# Reading a Minibinder's Grip on an Alpha/Beta Hydrolase, One Edit at a Time

The surface to be covered is a strand edge flanked by greasy helices. The strand offers backbone groups for pairing, the helices offer leucines and phenylalanines, and charged residues dot the rim. The target is an alpha/beta fold hydrolase from Paenibacillus, and the sequence shown may be one domain of it. The binder is a 63-residue minibinder. Its structures and its binding outcomes alike are computed from predicted interfaces, and none has been measured.

Target sequence: MSRHNGHGIKRLLLAGAATPVFTRRSGMEYGMEPDEVTAQLIHATYENRPAMLNKFGLKFTKTKSNPGMLVWLESLCYQASHHGTIKAAASLRDEDLREDLAAIQIPTVVFHGQKNKIVEPELGELTSQSIAGSRIVRFEDSGHAMLFDEPEKFNEELLTFLDGMKMEYDLLNSVEPQRSLYR

Starting binder sequence: GRLRITLGKDPNGRYYFVLTYEDDDLAIYYFVENPSEARMLFRIFVPNLREFVERRARRRRRS

The predicted pose of the binder on its target:
């Protein structure tokens, strides 16, 4: 198991996972062609980043939602660095997690929107099939952004996965996002 | 017990959420194509979960 800052990781939830691989290769029927990643994600980032980020935002949710939220999403995407976006896209093109998934030994659940146009629903099925003892929760009315499309179901299934943990009334003490650098 | 939610970054640069309850950590890997999406999802997730939990607590007090 790879180590993380939280050594006590006891459960794993994979939401909209681009696993076991995002790009097509020998033995994989689903995913984007690697050259297509280069052309659509990496090159569009350099040549027309606002348009690429705008198209991604429009694919992010299946359900038309508050127009102000979509504008807000686009503004957040414009703030991302070009280098970080290119690096993430190159990793997405090249990664193969088939053996990593097979090595997972902790309880795992896969959440996947059935209207997902970014990551085919079949990849969610394959991810669950690749992890012994895992199960898949299918979000029938969601695209990729299940938190946005079906927030009630997301939270209900999350808490069910945690064995119905009881939460006290003053439970949530949301701390500032920790960008603690690894190490 | 308290529920804590943090945003983390793994050694490969992927963002994930850590949900901590009673010393148990759940790692949530929500696939994203860039860092801004991870932050956006986190900013939606935390208040939605808080509201959901609070509603459930109020229903238990209904008598």
């Amino acid at each position: 198991m790879s180590r993380h800052n939280g050594h006590g990781i006891k459960r794993l939830l994979l939401a909209g996972a681009a696993t076991p691989v995002f790009t097509r290769r020998s033995g994989m029927e689903y995913g984007m062609e690697p050259d297509e990643v280069t052309a659509q994600l990496i090159h569009a980032t350099y040549e027309n980043r606002p348009a690429m980020l705008n198209k991604f935002g429009l694919k992010f949710t299946k359900t038309k939602s508050n127009p102000g939220m979509l504008v807000w999403l686009e503004s957040l995407c414009y703030q991302a660095s070009h280098h970080g976006t290119i690096k993430a896209a190159a990793s997405l093109r090249d990664e193969d997690l088939r053996e990593d998934l097979a090595a997972i030994q902790i309880p795992t659940v896969v959440f996947h929107g059935q209207k997902n146009k970014i990551v085919e629903p079949e990849l969610g099925e394959l991810t669950s099939q690749s992890i012994a003892g895992s199960r898949i929760v299918r979000f029938e009315d969601s695209g990729h952004a299940m938190l946005f499309d079906e927030p009630e179901k997301f939270n209900e299934e999350l808490l069910t996965f945690l064995d119905g943990m009881k939460m006290e009334y003053d439970l949530l003490n949301s701390v500032e996002p920790q960008r603690s650098l690894y190490r | 017990g308290r529920l804590r939610i943090t945003l983390g970054k793994d050694p490969n640069g992927r963002y994930y959420f850590v949900l901590t309850y009673e010393d148990d950590d759940l790692a949530i890997y929500y696939f994203v194509e860039n860092p801004s999406e991870a932050r956006m999802l986190f900013r939606i997730f935390v208040p939605n979960l808080r509201e959901f939990v609070e509603r459930r607590a109020r229903r238990r007090r209904r008598s």

In the starting model, binder residues 25 to 31 pair with the target strand from Arg11 to Ala15. The binder's helix 1 then lays Met40, Leu41, Ile44, Phe45 and Leu49 across the target's helices. Each variant below is compared with the parent, meaning the best design so far. The starting design is the first parent.

## 1. R2S and S36A

Do R2S and S36A together cost us anything in binding to the target? Yes, some binding is predicted to be lost, so the parent stays.

Arg2, in a loop, only grazes the target's Asp170, and Ser2 has no steady contact. On helix 1, Ser36 uses its side chain to hydrogen-bond to the backbone of the target's Leu76. Ala36 still packs on Leu76 and reaches Cys77, but it has no hydroxyl to make that bond. The lost polar contact may contribute, though the pair can't show which edit matters.

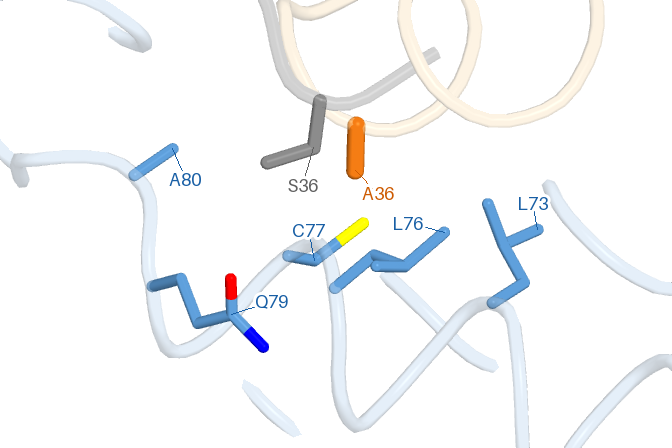
Close-up of S36A, old side chain in gray and new one in orange, with the target's Leu73, Leu76, Cys77, Gln79 and Ala80 in blue. These views use one predicted model apiece and draw its polar contacts as dashes; the text follows the consensus of the predictions, so the two can differ.

## 2. F42I and F45I

Is there any binding benefit from F42I plus F45I? None; the pair is a large predicted liability, and the parent is kept.

Both residues sit on helix 1. In the parent, Phe42 packs on the target's Pro177, while Phe45 fills a greasy patch made by Leu147, Phe154 and Leu158. The variant's predicted complex is too uncertain to read new contacts from. Isoleucine is still greasy but smaller and not aromatic, so lost bulk is a reasonable inference. The two edits can't be separated.

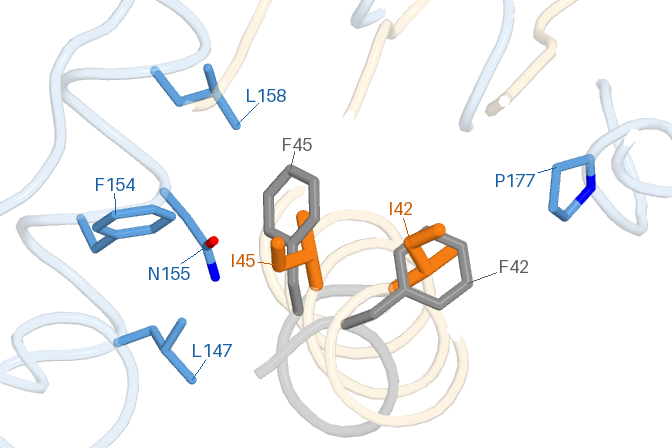
Close-up of F42I and F45I with the target's Leu147, Phe154, Asn155, Leu158 and Pro177.

## 3. L41W

I need a binder at least as good as the parent. Does the L41W variant clear that bar? No, it is predicted to fall far short, and the parent remains.

Leu41 sits on helix 1 and packs between the target's Phe60 and Leu147. Tryptophan is also hydrophobic but much larger, so a space that suits leucine may not accommodate it. That is only an inference, because the model settles on no dependable placement for Trp41.

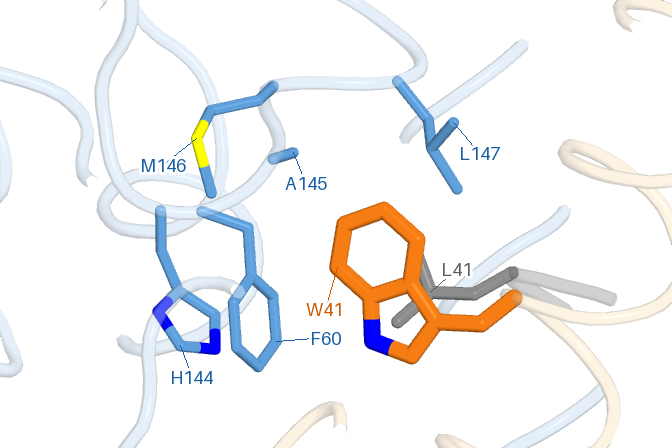
Close-up of L41W with the target's Phe60, His144, Ala145, Met146 and Leu147.

## 4. A27W

Does A27W cost us anything in binding to the target? No real cost; predicted binding holds about level. The parent is not replaced.

Ala27 lies in strand 3, where its backbone pairs with the target's Arg11 and Leu13 and its side chain touches Ile9. Trp27 keeps all of this and adds packing on the target's Leu181. Nearby, the binder's Asp25 lets go of Ile9. The new greasy contact may simply be offset by that loss.

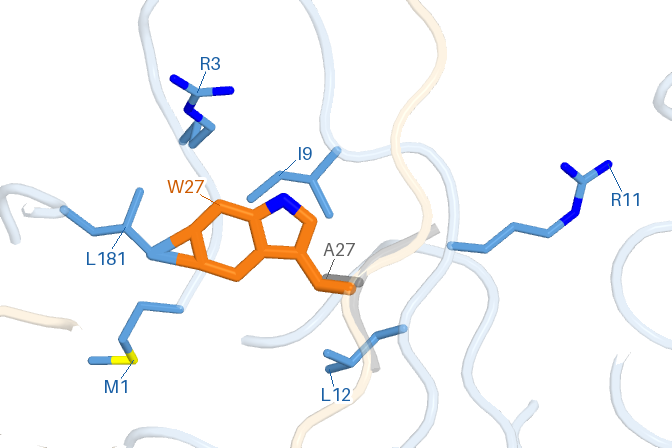
Close-up of A27W with the target's Met1, Arg3, Ile9, Arg11, Leu12 and Leu181.

## 5. L3Q

Is there any binding benefit from L3Q? No, it is a predicted liability, and the parent carries on.

Leu3 sits in a loop near the binder's start and packs on the target's Met167, one greasy side chain against another. Gln3 turns to the target's Asp170 and Leu171 instead. A polar amide is a poorer partner for a hydrophobic surface, which may be why the exchange doesn't pay.

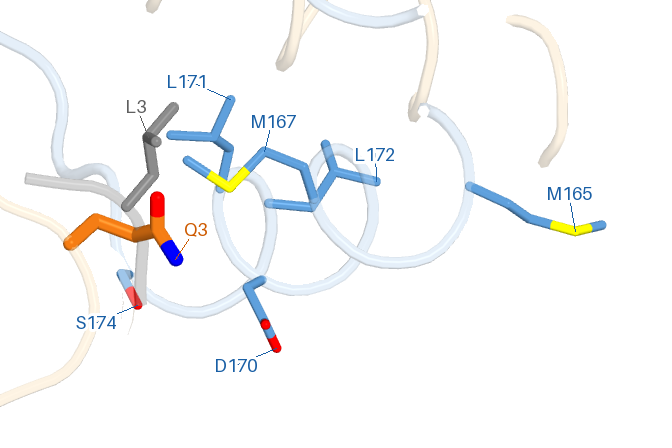
Close-up of L3Q with the target's Met165, Met167, Asp170, Leu171, Leu172 and Ser174.

## 6. F45M and R50K

I need a binder at least as good as the parent. Does the variant with F45M and R50K clear that bar? No, it is predicted to bind less well, so the parent holds its place.

On helix 1, Phe45 again starts out packed on the target's Leu147, Phe154 and Leu158. Met45 keeps only a light touch on the first two. Arg50 begins with a glancing contact to Leu172, and Lys50 packs on the target's Tyr169 and Leu171. The thinner contact at 45 is a plausible cause, since methionine lacks the aromatic ring, but the edits come together.

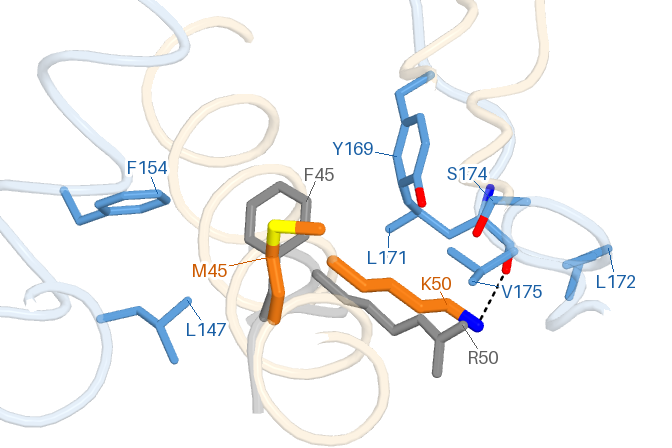
Close-up of F45M and R50K with the target's Leu147, Phe154, Tyr169, Leu171, Leu172, Ser174 and Val175.

## 7. L7D

Does L7D cost us anything in binding to the target? Yes, binding is predicted to weaken, and the parent stays in use.

Leu7, in strand 1, makes just a slight contact with the target's Gln178. Asp7 packs on Leu181, so the edit gains a contact on paper. However, a negative charge gets little from a leucine, which may explain part of the loss. The binder's Asp24 also gives up its contact with the target's Lys10.

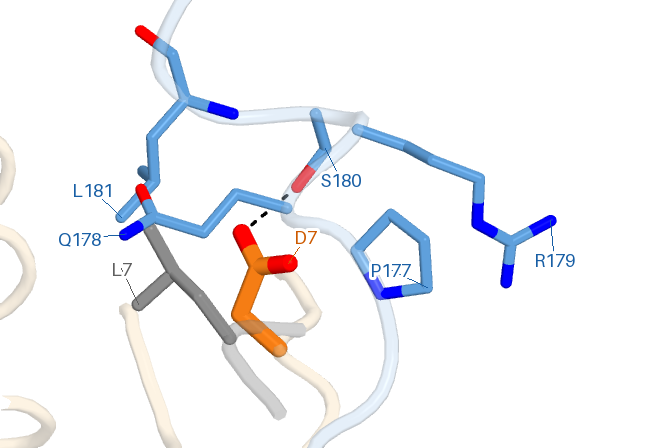
Close-up of L7D with the target's Pro177, Gln178, Arg179, Ser180 and Leu181.

## 8. F31E

Is there any binding benefit from F31E? No benefit and no harm: the prediction is about even, and the parent is retained.

Phe31 follows strand 3, in a loop. It packs on the target's Ala17, Ala18, Leu92, Val119 and His144, while its backbone bonds to Ala15 and His144. Glu31 keeps those backbone bonds but packs only on Ala18 and His144. The preserved backbone bonding may be what cushions the loss of greasy contact.

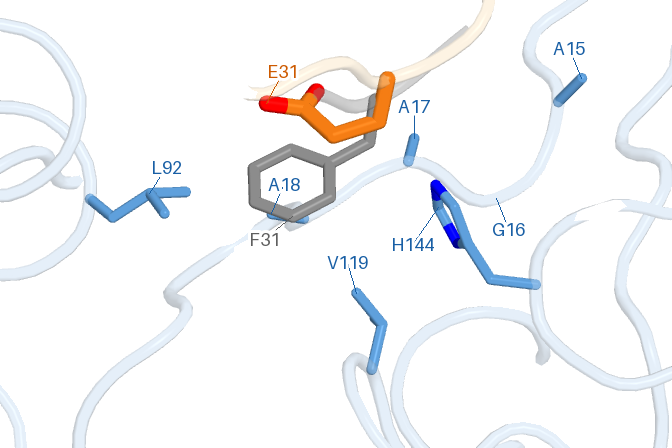
Close-up of F31E with the target's Ala15, Gly16, Ala17, Ala18, Leu92, Val119 and His144.

## 9. Y29F

I need a binder at least as good as the parent. Does the Y29F variant clear that bar? No, it is predicted to come up short, and the parent is unchanged.

Tyr29, in strand 3, packs on the target's Leu12 and Leu14 and pairs through its backbone with Leu13 and Ala15. Phe29 does exactly the same. The edit removes only a hydroxyl, and the contacts at 29 don't explain the loss. The visible damage is next door, where the binder's Tyr30 loses packing on the target's His144 and Met146.

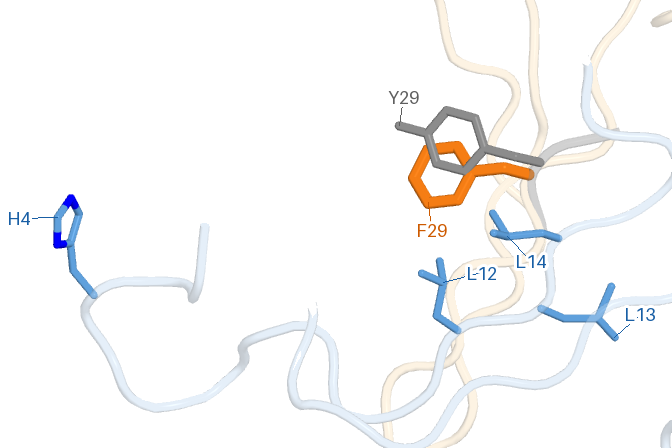
Close-up of Y29F with the target's His4, Leu12, Leu13 and Leu14.

## 10. L19V and Y21R

Do L19V and Y21R together cost us anything in binding to the target? No, the variant is predicted to gain binding, and it becomes the new parent.

Both positions are in strand 2. Leu19 packs on the target's Leu158, whereas Val19 merely brushes Leu162. Tyr21 packs on Lys166 and hydrogen-bonds to its backbone; Arg21 instead forms a salt bridge with the target's Asp163. Opposite charges make that a sensible source of the gain. Still, the whole binder shifts in the model, and neither edit is tested alone.

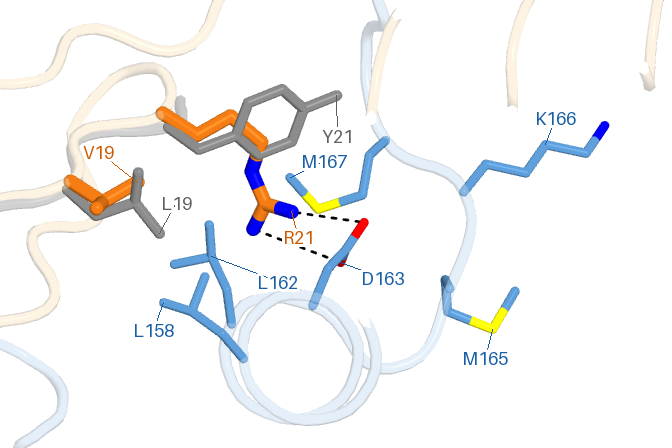
Close-up of L19V and Y21R with the target's Leu158, Leu162, Asp163, Met165, Lys166 and Met167.

## 11. D24N

Is there any binding benefit from D24N? Yes, a predicted benefit, and this variant takes over as the parent.

In the shifted pose, Asp24 in strand 3 forms a salt bridge with the target's Arg11. Asn24 gives that up and packs on Leu162, while the backbone of the binder's Asp23 gains a hydrogen bond to Lys10. Perhaps a neutral side chain sits more comfortably against leucine than a charged one, but the contacts alone don't show why this outweighs a lost salt bridge.

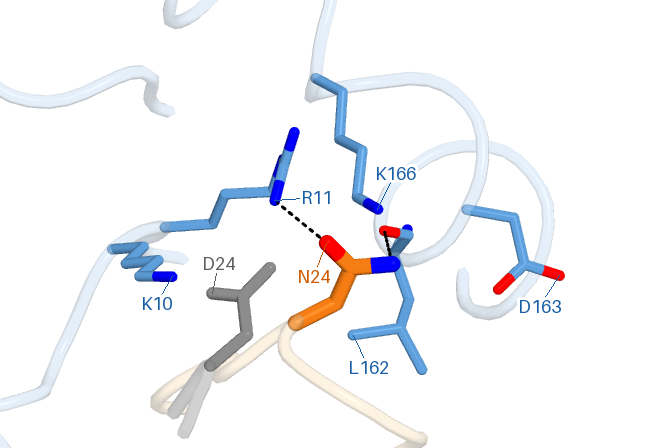
Close-up of D24N with the target's Lys10, Arg11, Leu162, Asp163 and Lys166.

## 12. F31D

I need a binder at least as good as the parent. Does the F31D variant clear that bar? No, it is predicted to fall far below, so the D24N variant remains the parent.

Phe31 now packs on the target's Ala18, Leu92, Val119 and His144, with its backbone bonded to Ala15 and His144. Asp31 loses those backbone bonds. Its side chain bonds to the backbone of Ala18 instead, and the binder's Tyr30 slips off His144 and Met146. Glutamate, tried earlier on another parent, carries the same charge but keeps the backbone bonds, so their loss is the likelier trouble.

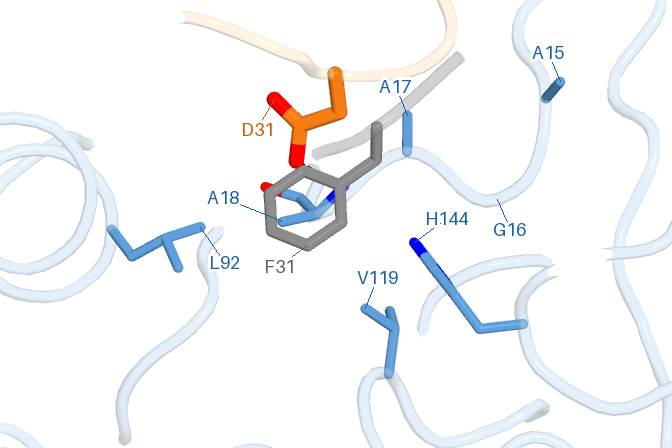
Close-up of F31D with the target's Ala15, Gly16, Ala17, Ala18, Leu92, Val119 and His144.

## 13. R2H and D25S

Do R2H and D25S together cost us anything in binding to the target? No, predicted binding improves, and the variant becomes the parent.

Position 2 has no steady target contact before or after. In strand 3, Asp25 packs on the target's Ile9 and pairs through its backbone with Lys10 and Arg11. Ser25 keeps all that, and its side chain adds hydrogen bonds to the backbone of Gly8 and Lys10. Those bonds are the likeliest help, though the edits aren't separated.

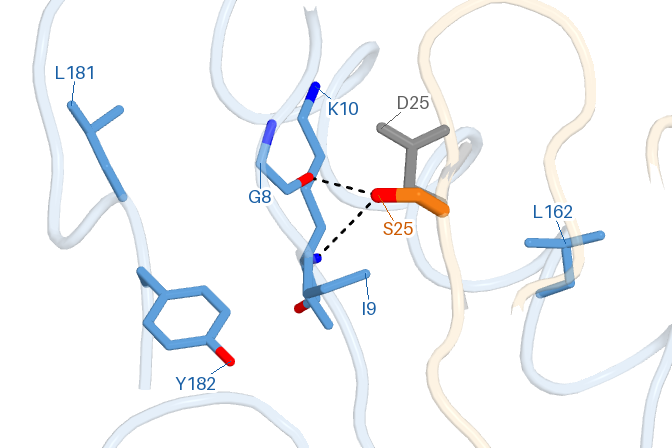
Close-up of D25S with the target's Gly8, Ile9, Lys10, Leu162, Leu181 and Tyr182.

## 14. L41W on the new parent

Is there any binding benefit from L41W here? None; it is a large predicted liability, and the parent stands.

This time the contacts can be read. Leu41 packs on the target's Phe60 and Leu147, and Trp41 touches both plus Ala145 and Phe148. More contact does not bring better predicted binding. Tryptophan's size may strain the fit, but the contact list shows only one loss, the binder's Phe31 leaving Val119.

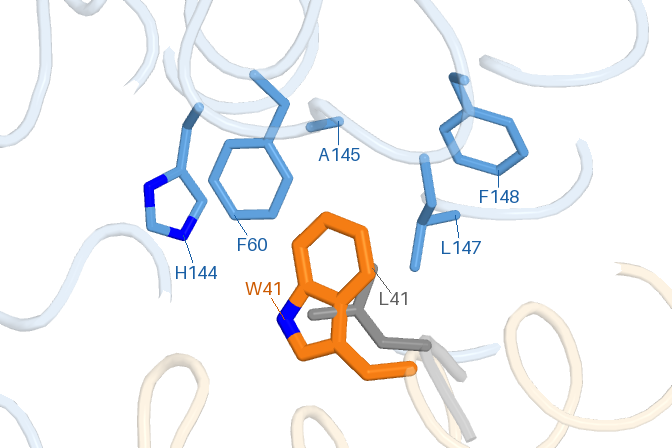
Close-up of L41W with the target's Phe60, His144, Ala145, Leu147 and Phe148.

## 15. L26V and L41W

I need a binder at least as good as the parent. Does the variant with L26V and L41W clear that bar? No, it is predicted to be worse, and the parent is kept.

Leu26, in strand 3, packs on the target's Arg11, Leu12, Leu13, Leu158 and Phe161. The smaller Val26 keeps Arg11, Leu12 and Phe161 and picks up Leu162. Trp41 again crowds around Phe60, Ala145 and Leu147. Phe31 loses its backbone pairing with Ala15, and the binder's Glu33 comes near the target's Glu95, where like charges repel. Either could contribute.

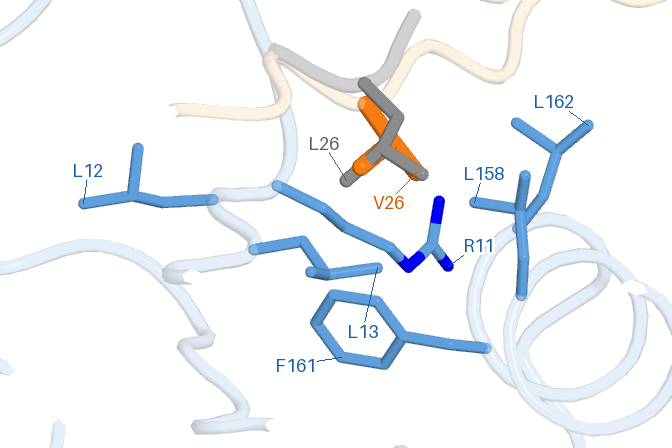
Close-up of L26V with the target's Arg11, Leu12, Leu13, Leu158, Phe161 and Leu162.

## 16. S36A alone

Does S36A cost us anything in binding to the target? No clear cost; predicted binding is about the same, and the parent is not replaced.

Ser36 now bonds through its side chain to the backbone of the target's Cys77 and packs on Ala80. Ala36 keeps the packing and loses the bond. That bond therefore seems to be worth little here. The earlier loss with R2S arose on a different parent, so it can't simply be pinned on R2S.

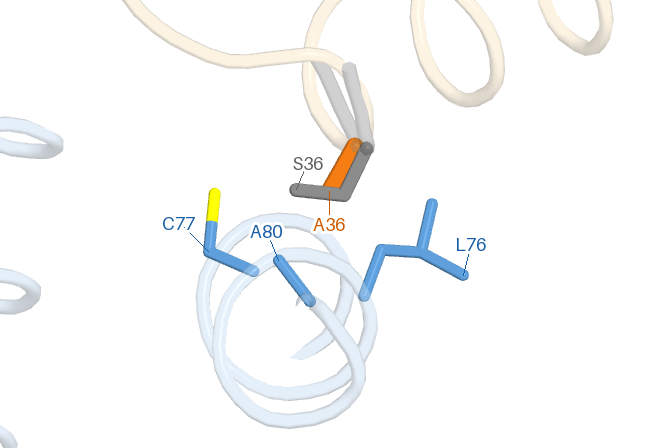
Close-up of S36A with the target's Leu76, Cys77 and Ala80.

## What this target wants from a binder

The best design overall is the R2H and D25S variant, which also carries L19V, Y21R and D24N. It is predicted to bind far better than the start, with a confident modelled interface.

Final binder sequence: GHLRITLGKDPNGRYYFVVTREDNSLAIYYFVENPSEARMLFRIFVPNLREFVERRARRRRRS

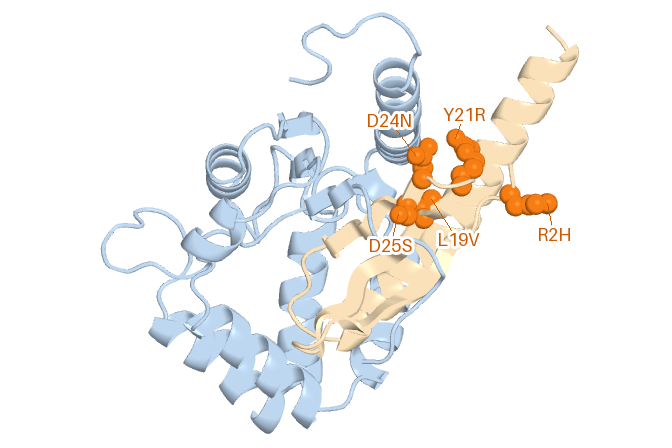
The whole final complex, target in pale blue and binder in pale orange, with side chains that differ from the start shown as orange spheres.

The predictions favor a binder strand that pairs with the target's Arg11 to Ala15. Keep Tyr29, since even losing its hydroxyl is predicted to hurt. Position 27 tolerates alanine or tryptophan. At 31, phenylalanine and glutamate come out about even on one parent, but aspartate is strongly disfavored on a later one, so protect the backbone bonds there.

On helix 1, keep leucine at 41, facing Phe60 and Leu147; tryptophan fails in every variant that carries it. A large aromatic at 45 looks wise against Phe154 and Leu158, although both replacements there came with other edits. Position 36 accepts serine or alanine on the latest parent.

Around the rim, match chemistry to the neighbor. Arginine at 21 can meet Asp163, asparagine at 24 can rest on Leu162, and serine at 25 can bond to the backbone of Gly8 and Lys10. Of these, only asparagine is supported by an edit made alone. Keep leucine at 3 and 7, where the polar or charged replacements tried are disfavored. Above all, avoid counting contacts as a substitute for fit: Trp41 gains neighbors and is still predicted to bind far worse.